# Nanobody design against a Cyanophyceae plasmid stabilization system protein

Target, plasmid stabilization system protein from Cyanophyceae: MTYKVLITPEAELDLEDAYNWYEQQIMGLGSEFIRVVDASFSAIQRNLFACPNIHQQVRKKLIRKFPYGLLYIIDDVRRYRVFGL

Starting nanobody, numbered sequentially along the chain: QVQLQESGGGLVQAGGSLRLSCATSTHLSNLKAVAWFRQAPGKEREFVAVLRISIGFTDYANSVKNRFTISRDNAKNTVYLQMNSLKPEDTAVYYCAAASRMLGYSDTENYGNWGQGTQVTVSS

Predicted structure:
């Protein structure tokens, strides 16, 4: 895959918020969350079109083990945008 | 433009320890993440460890897990890599880098600022 990625500030804040919440529940759980999300992000990079559209151009990659999904759009300019959890 | 300077490399016997330093030109709170990568001769630069500054998240390459520890000293604007139980396969130039985002932290393309590197040589 040669598409370039843009990650929105809102998605970054969502990740930090979830990390902090999970770490408050069990020490180390927030770290596991970030590692699993990063693995899902890597899977998106390997196959941008594997996840179906859930609404218009928005696609969702489900996060293993956790009740979250990565929301992204594939741009016409060989770029994709990660914009939410 | 943040400047990064590695130090602490050298020659060490297998089984030994070494601590690398990454001094930054700015307060660490101005950075999102600092990571260590390494490059052995003839190989691509590979991920070693990452520290997310704002949330304290760390992660490690499997090959160094439980042997290496990333840490920081905010007063000195410095990030460290403590390397224990060193092996000949740890021989490489070690680079520190600063990232602007959380995801993709093991990919060199996600890092915009790099140090010059410090050589670590582990003899058998």
């Amino acid at each position: 895959m040669t598409y370039k990625v843009l990650i929105t500030p809102e998605a970054e804040l969502d990740l930090e918020d979830a990390y902090n919440w999970y770490e408050q529940q069990i020490m180390g759980l927030g770290s596991e969350f970030i590692r699993v999300v990063d693995a899902s992000f890597s899977a998106i990079q390997r196959n941008l079109f594997a996840c179906p559209n859930i609404h218009q151009q928005v696609r969702k990659k489900l996060i293993r083990k956790f009740p979250y999904g990565l929301l992204y759009i594939i741009d016409d300019v060989r770029r994709y945008r990660v914009f939410g959890l | 433009q943040v400047q990064l300077q590695e130090s602490g490399g050298g020659l060490v016997q297998a089984g030994g320890s070494l601590r690398l330093s990454c001094a930054t030109s700015t307060h660490l709170s101005n950075l999102k993440a600092v990571a260590w990568f390494r490059q052995a001769p003839g190989k691509e630069r590979e991920f070693v460890a990452v520290l997310r500054i704002s949330i304290g998240f760390t992660d490690y390459a499997n090959s160094v897990k439980n042997r290496f520890t990333i840490s920081r000293d905010n007063a000195k604007n410095t990030v460290y890599l403590q390397m224990n139980s060193l092996k000949p396969e740890d021989t490489a130039v070690y680079y520190c880098a600063a990232a602007s985002r959380m995801l993709g932290y093991s990919d060199t393309e996600n890092y915009g600022n790099w140090g010059q590197g410090t050589q670590v040589t582990v003899s058998s």

All structures and binding effects described here are predicted by computation rather than measured in the laboratory.

Step 1. S100→K/R101→L/S106→L, in CDR3, is computed to be favorable and becomes the parent sequence. Binder L101 gives up arginine's hydrogen bond to the target's V5 backbone but lies against both V5 and I7, nonpolar strand residues that plausibly suit leucine. Positions 100 and 106 have little or no target contact before or after. Binder I55 also gains contact with target I34, and binder Y105 a backbone hydrogen bond to target D38. No single substitution can be credited.

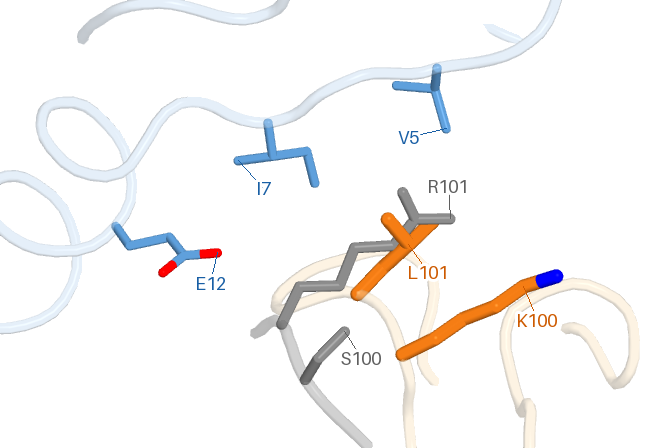
R101→L and S100→K with target V5, I7 and E12, showing old side chains in gray, new ones in orange and target residues in blue. In every panel, a dashed line is a polar contact in that particular model; the description keeps to bonds found in a majority of the models.

Step 2. With I55→M/T58→N in CDR2 and L103→I in CDR3, predicted affinity decreases sharply, so the parent stays. Binder position 55 trades target E16 for L15 and loses its backbone hydrogen bond to Y19. Binder 103 loses target V37, while 58 remains peripheral. A new salt bridge joins binder D59 to target R35, but binder Y105 loses its hydrogen bond to D38. Any of the three substitutions could be responsible.

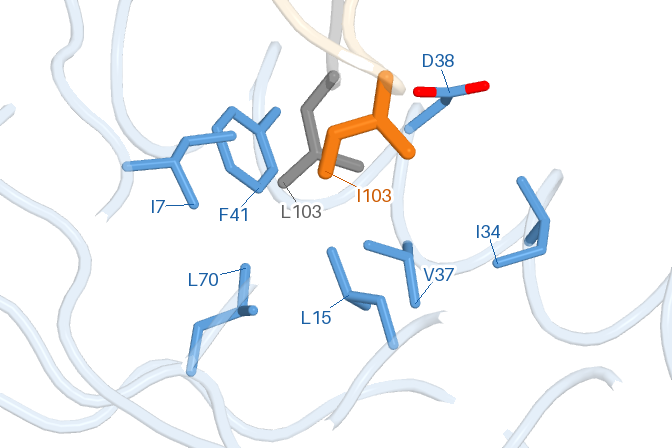
L103→I among target I7, L15, V37 and F41.

Step 3. R52→L, in CDR2, is predicted to bind better and is carried forward. The arginine only grazes target L15 and I34, and the leucine only I34. Removing a charge beside these nonpolar residues may help, as may new contacts elsewhere: binder K32 with target E12, and binder L103 with target D38.

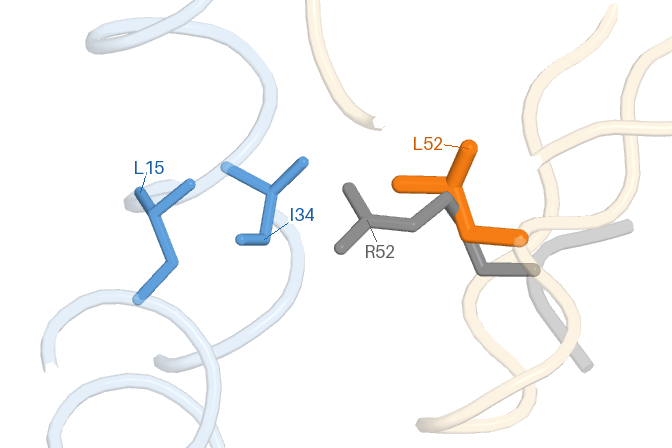
R52→L near target L15 and I34.

Step 4. A99→S, in CDR3, gives a predicted gain and joins the parent sequence. Neither alanine nor serine touches the target consistently, so the contacts do not explain the result.

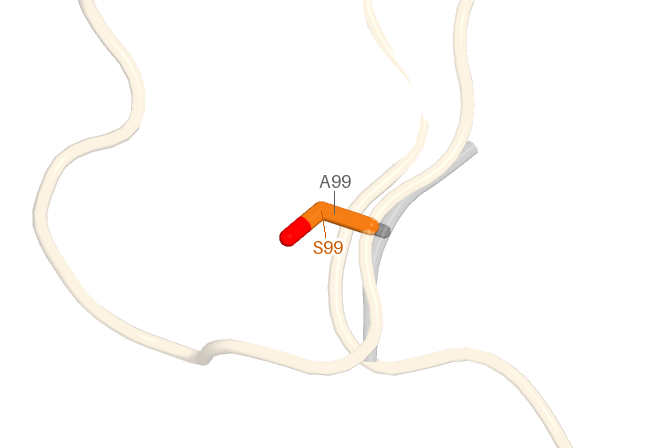
A99→S, with no target residue close enough to be drawn.

Step 5. A large predicted loss follows S54→T/F57→L/G104→D, which is discarded. In the parent, binder S54 hydrogen-bonds to target E16, F57 rests against target Y19, S31, I34 and R35, and the G104 backbone bonds to target D38. The variant cannot be placed reliably on the target. A smaller side chain at 57 or an acid beside D38 could each be costly, but their effects are not separated.

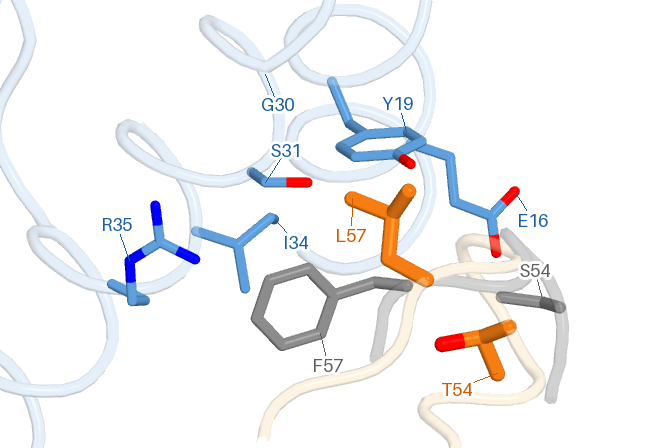
F57→L and S54→T laid onto the parent's pose, near target E16, Y19, I34 and R35.

Step 6. D107→Q, in CDR3, leaves predicted affinity essentially unchanged and is not adopted. The aspartate just brushes target Q45, whereas the glutamine hydrogen-bonds to target S42. A bond at the interface's edge may do little more than replace one to water.

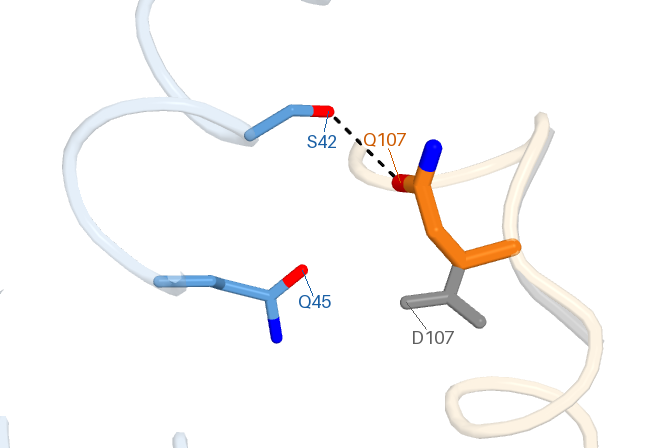
D107→Q beside target S42 and Q45.

Step 7. L103→D is computed to be strongly unfavorable and is dropped. The binder's leucine nestles among target I7, L15, V37, D38 and F41; with aspartate, no dependable binding arrangement emerges. Burying a negative charge in a mostly hydrophobic pocket, next to acidic D38, is the likely problem.

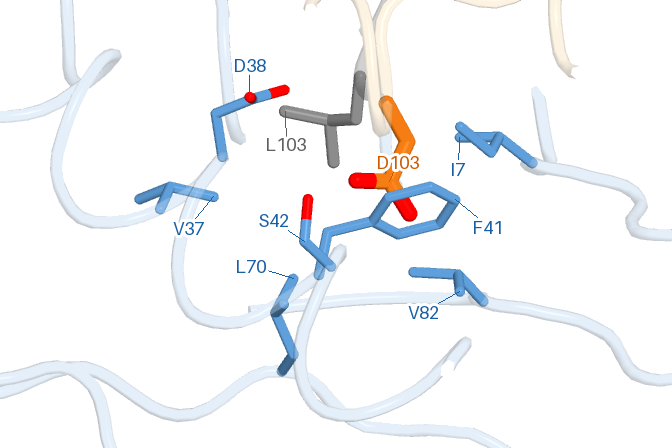
L103→D laid onto the parent's pose, among target I7, V37, D38 and F41.

Step 8. G104→I is predicted to bind much worse, and the parent keeps glycine. Isoleucine preserves the backbone hydrogen bond to target D38 and adds contacts with V5, F41 and Q45, while binder E109 gains a bond to target T2. However, binder K32 loses its packing against target E12, M102 loses target L15, and N110 loses its bond to target Q45. Making room for a side chain here appears to displace the neighbors.

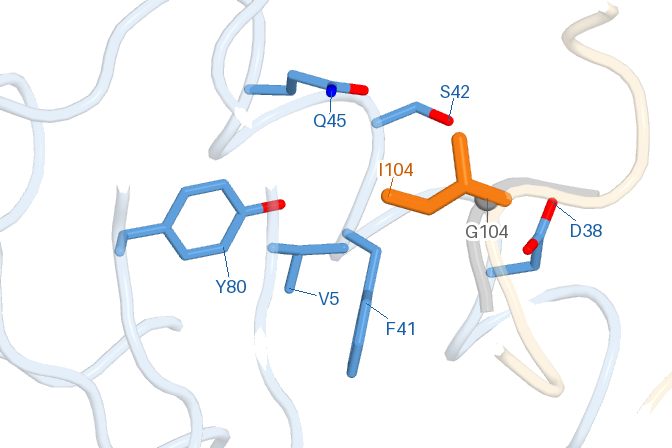
G104→I near target V5, D38, F41 and Q45.

Step 9. Predicted binding is about the same with F57→Y, and phenylalanine is retained. The binder's ring still meets target Y19, S31 and I34, though no longer R35. Either aromatic seems to serve, with no evident benefit from the hydroxyl.

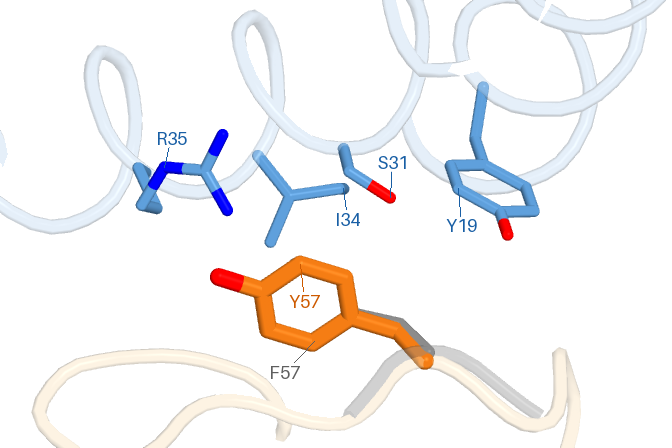
F57→Y with target Y19, S31, I34 and R35.

Step 10. Predicted affinity decreases with L103→M, so leucine stays. Methionine keeps most of the pocket contacts but exchanges target L15 for I34, and neighboring binder M102 also loses L15. The unbranched chain supplies hydrophobic character but probably matches the pocket's shape less well.

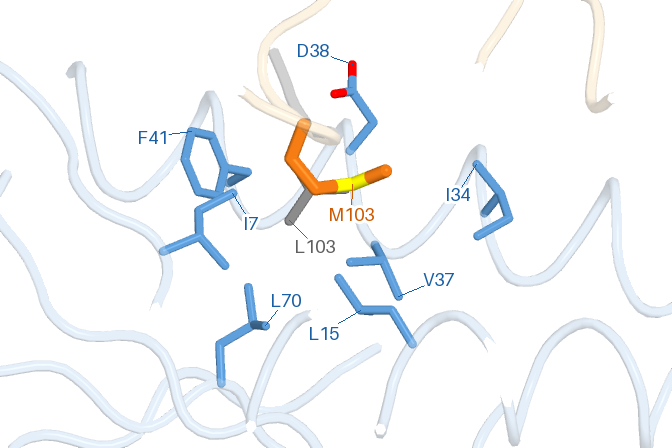
L103→M among target I7, L15, I34, V37 and F41.

Step 11. L103→F brings a large predicted loss and is set aside. The ring reaches target I34 but gives up I7. Elsewhere, binder F57 parts from target Y19 and binder M102 from target L15, suggesting that the extra bulk disturbs how both CDR2 and CDR3 sit.

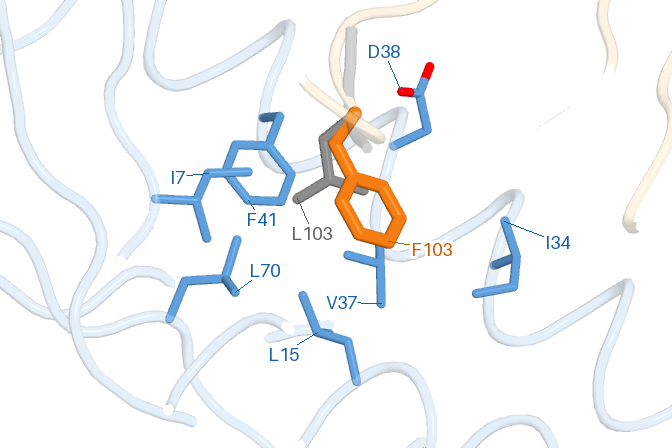
L103→F among target I7, L15, I34, V37 and F41.

Step 12. D59→K, in CDR2, is computed to be highly unfavorable, leaving the parent unchanged. The aspartate lies against target R35, while the lysine forms a salt bridge with target D38 instead. Binder Y105 loses its backbone hydrogen bond to D38, and binder F57 its contact with target Y19. The charge reversal may pull the binder away from a better arrangement.

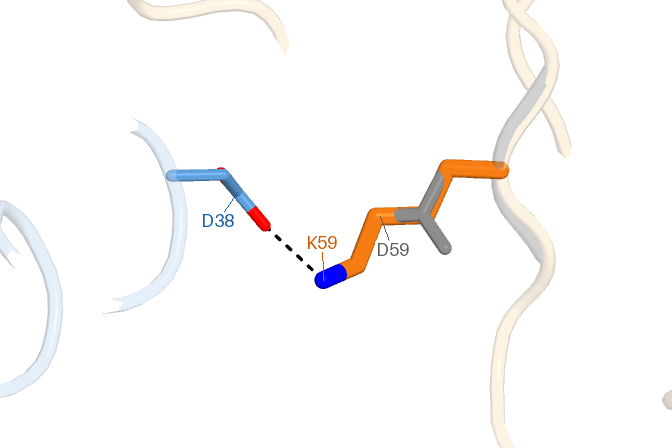
D59→K with target D38, the parent binder laid onto the new pose.

Step 13. Predicted affinity falls steeply with G104→N, which is not kept. Asparagine retains the backbone bond to target D38 and adds a hydrogen bond to Q45, but binder N110 loses its own bond to Q45. Packing of binder K32 on target E12 and binder L101 on target V5 also disappears. Since isoleucine fares similarly, lack of space is a likelier cause than polarity.

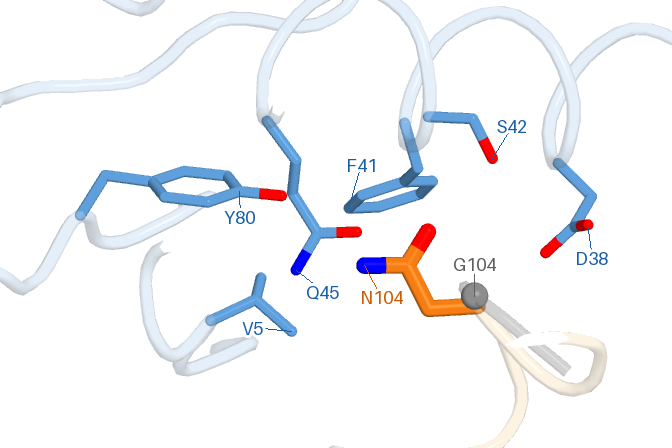
G104→N near target V5, D38, F41 and Q45.

Step 14. K32→N/G104→Y/Y105→K is predicted to bind far worse and is rejected. In the parent, K32 in CDR1 forms a salt bridge with target E12, and the backbones of G104 and Y105 both bond to target D38, against which Y105 also rests. The variant's position on the target is uncertain. Bulk at 104 could suffice to explain this, but losing the salt bridge or the ring at 105 may contribute.

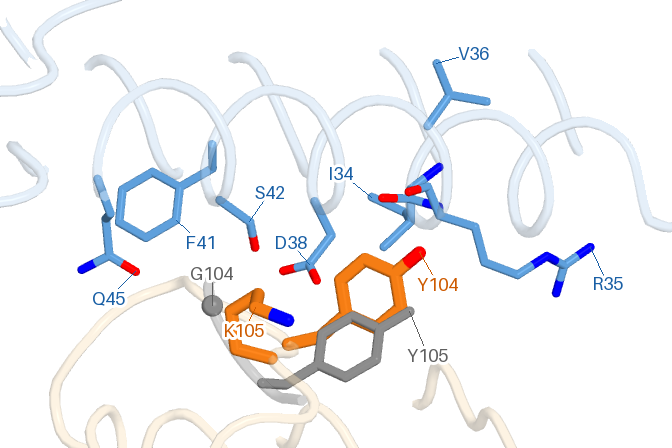
G104→Y and Y105→K laid onto the parent's pose, near target R35, D38, F41 and Q45.

Step 15. For L103→Y the predicted loss is large, and the parent stands. Tyrosine hydrogen-bonds to the target's V5 backbone and touches V5, I7 and F41, but abandons L15, V37 and D38. Binder L101 loses target V5 and I7, and binder M102 loses target L15. The ring apparently shifts toward the strand and crowds out L101.

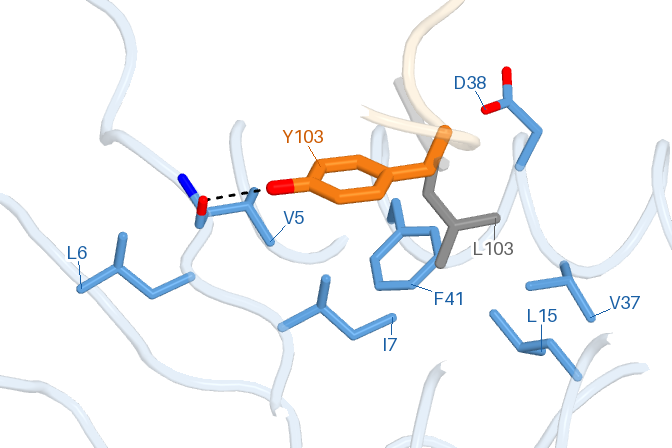
L103→Y among target V5, I7, L15, V37 and F41.

Step 16. L103→P is computed to be very unfavorable and is also discarded. Leucine's contacts across the target pocket give way to a complex with no trustworthy arrangement. Proline has less reach and restricts the backbone, which may distort the adjoining G104 and Y105.

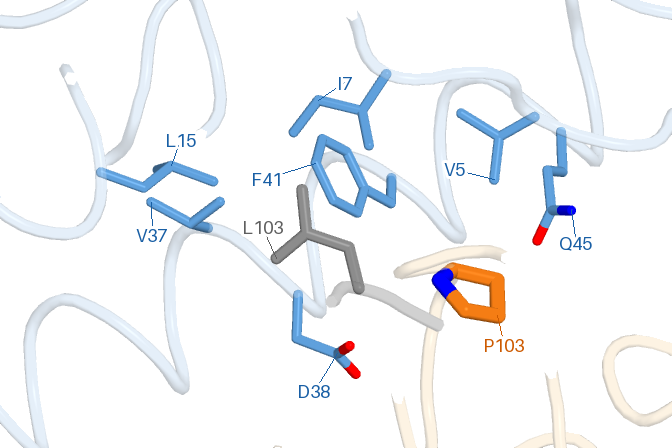
L103→P with target I7, L15, V37, D38 and F41.

The best design overall is the parent sequence from step 4, carrying R52→L/A99→S/S100→K/R101→L/S106→L. It is predicted to bind far better than the starting nanobody, and its interface is modelled with confidence.

Final sequence: QVQLQESGGGLVQAGGSLRLSCATSTHLSNLKAVAWFRQAPGKEREFVAVLLISIGFTDYANSVKNRFTISRDNAKNTVYLQMNSLKPEDTAVYYCAASKLMLGYLDTENYGNWGQGTQVTVSS

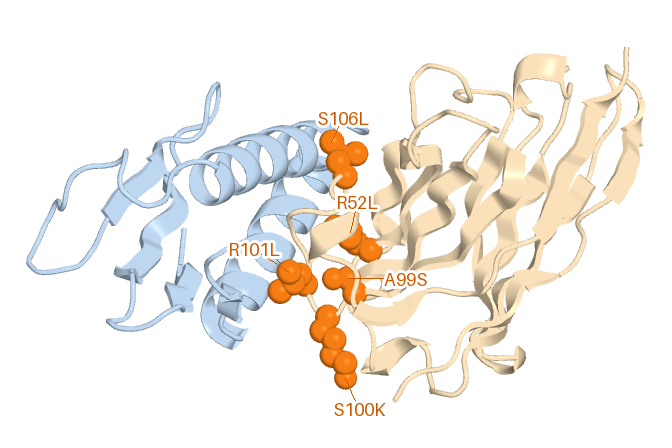
The final complex, with the target in pale blue, the binder in pale orange and side chains that differ from the start as orange spheres.

The predictions favor a binder whose CDR3 covers the target's hydrophobic surface between strand and helices. Leucine at binder 103 suits the pocket of target I7, L15, V37, D38 and F41 best; methionine is computed to be worse, and aromatics, aspartate and proline much worse. Beside it, binder L101 covers target V5 and I7, and M102 meets target E12 and L15. Glycine is favored at 104, where it and Y105 make backbone hydrogen bonds to target D38.

In CDR2, the predictions favor leucine over arginine at 52, phenylalanine or tyrosine at 57 against target Y19, S31 and I34, and aspartate over lysine at 59 near target R35. Binder I55 adds packing against target E16, Y19 and I34. The polar pairs of binder K32 with target E12, S54 with E16 and N110 with Q45 complete the modelled interface, though none is tested alone. Serine at binder 99 is favored for reasons the contacts do not reveal.

The main things to avoid are a side chain at 104, charge or extra bulk at 103, and new contacts that displace existing ones: the added polar bonds at 59, 103 and 104 all accompany large predicted losses.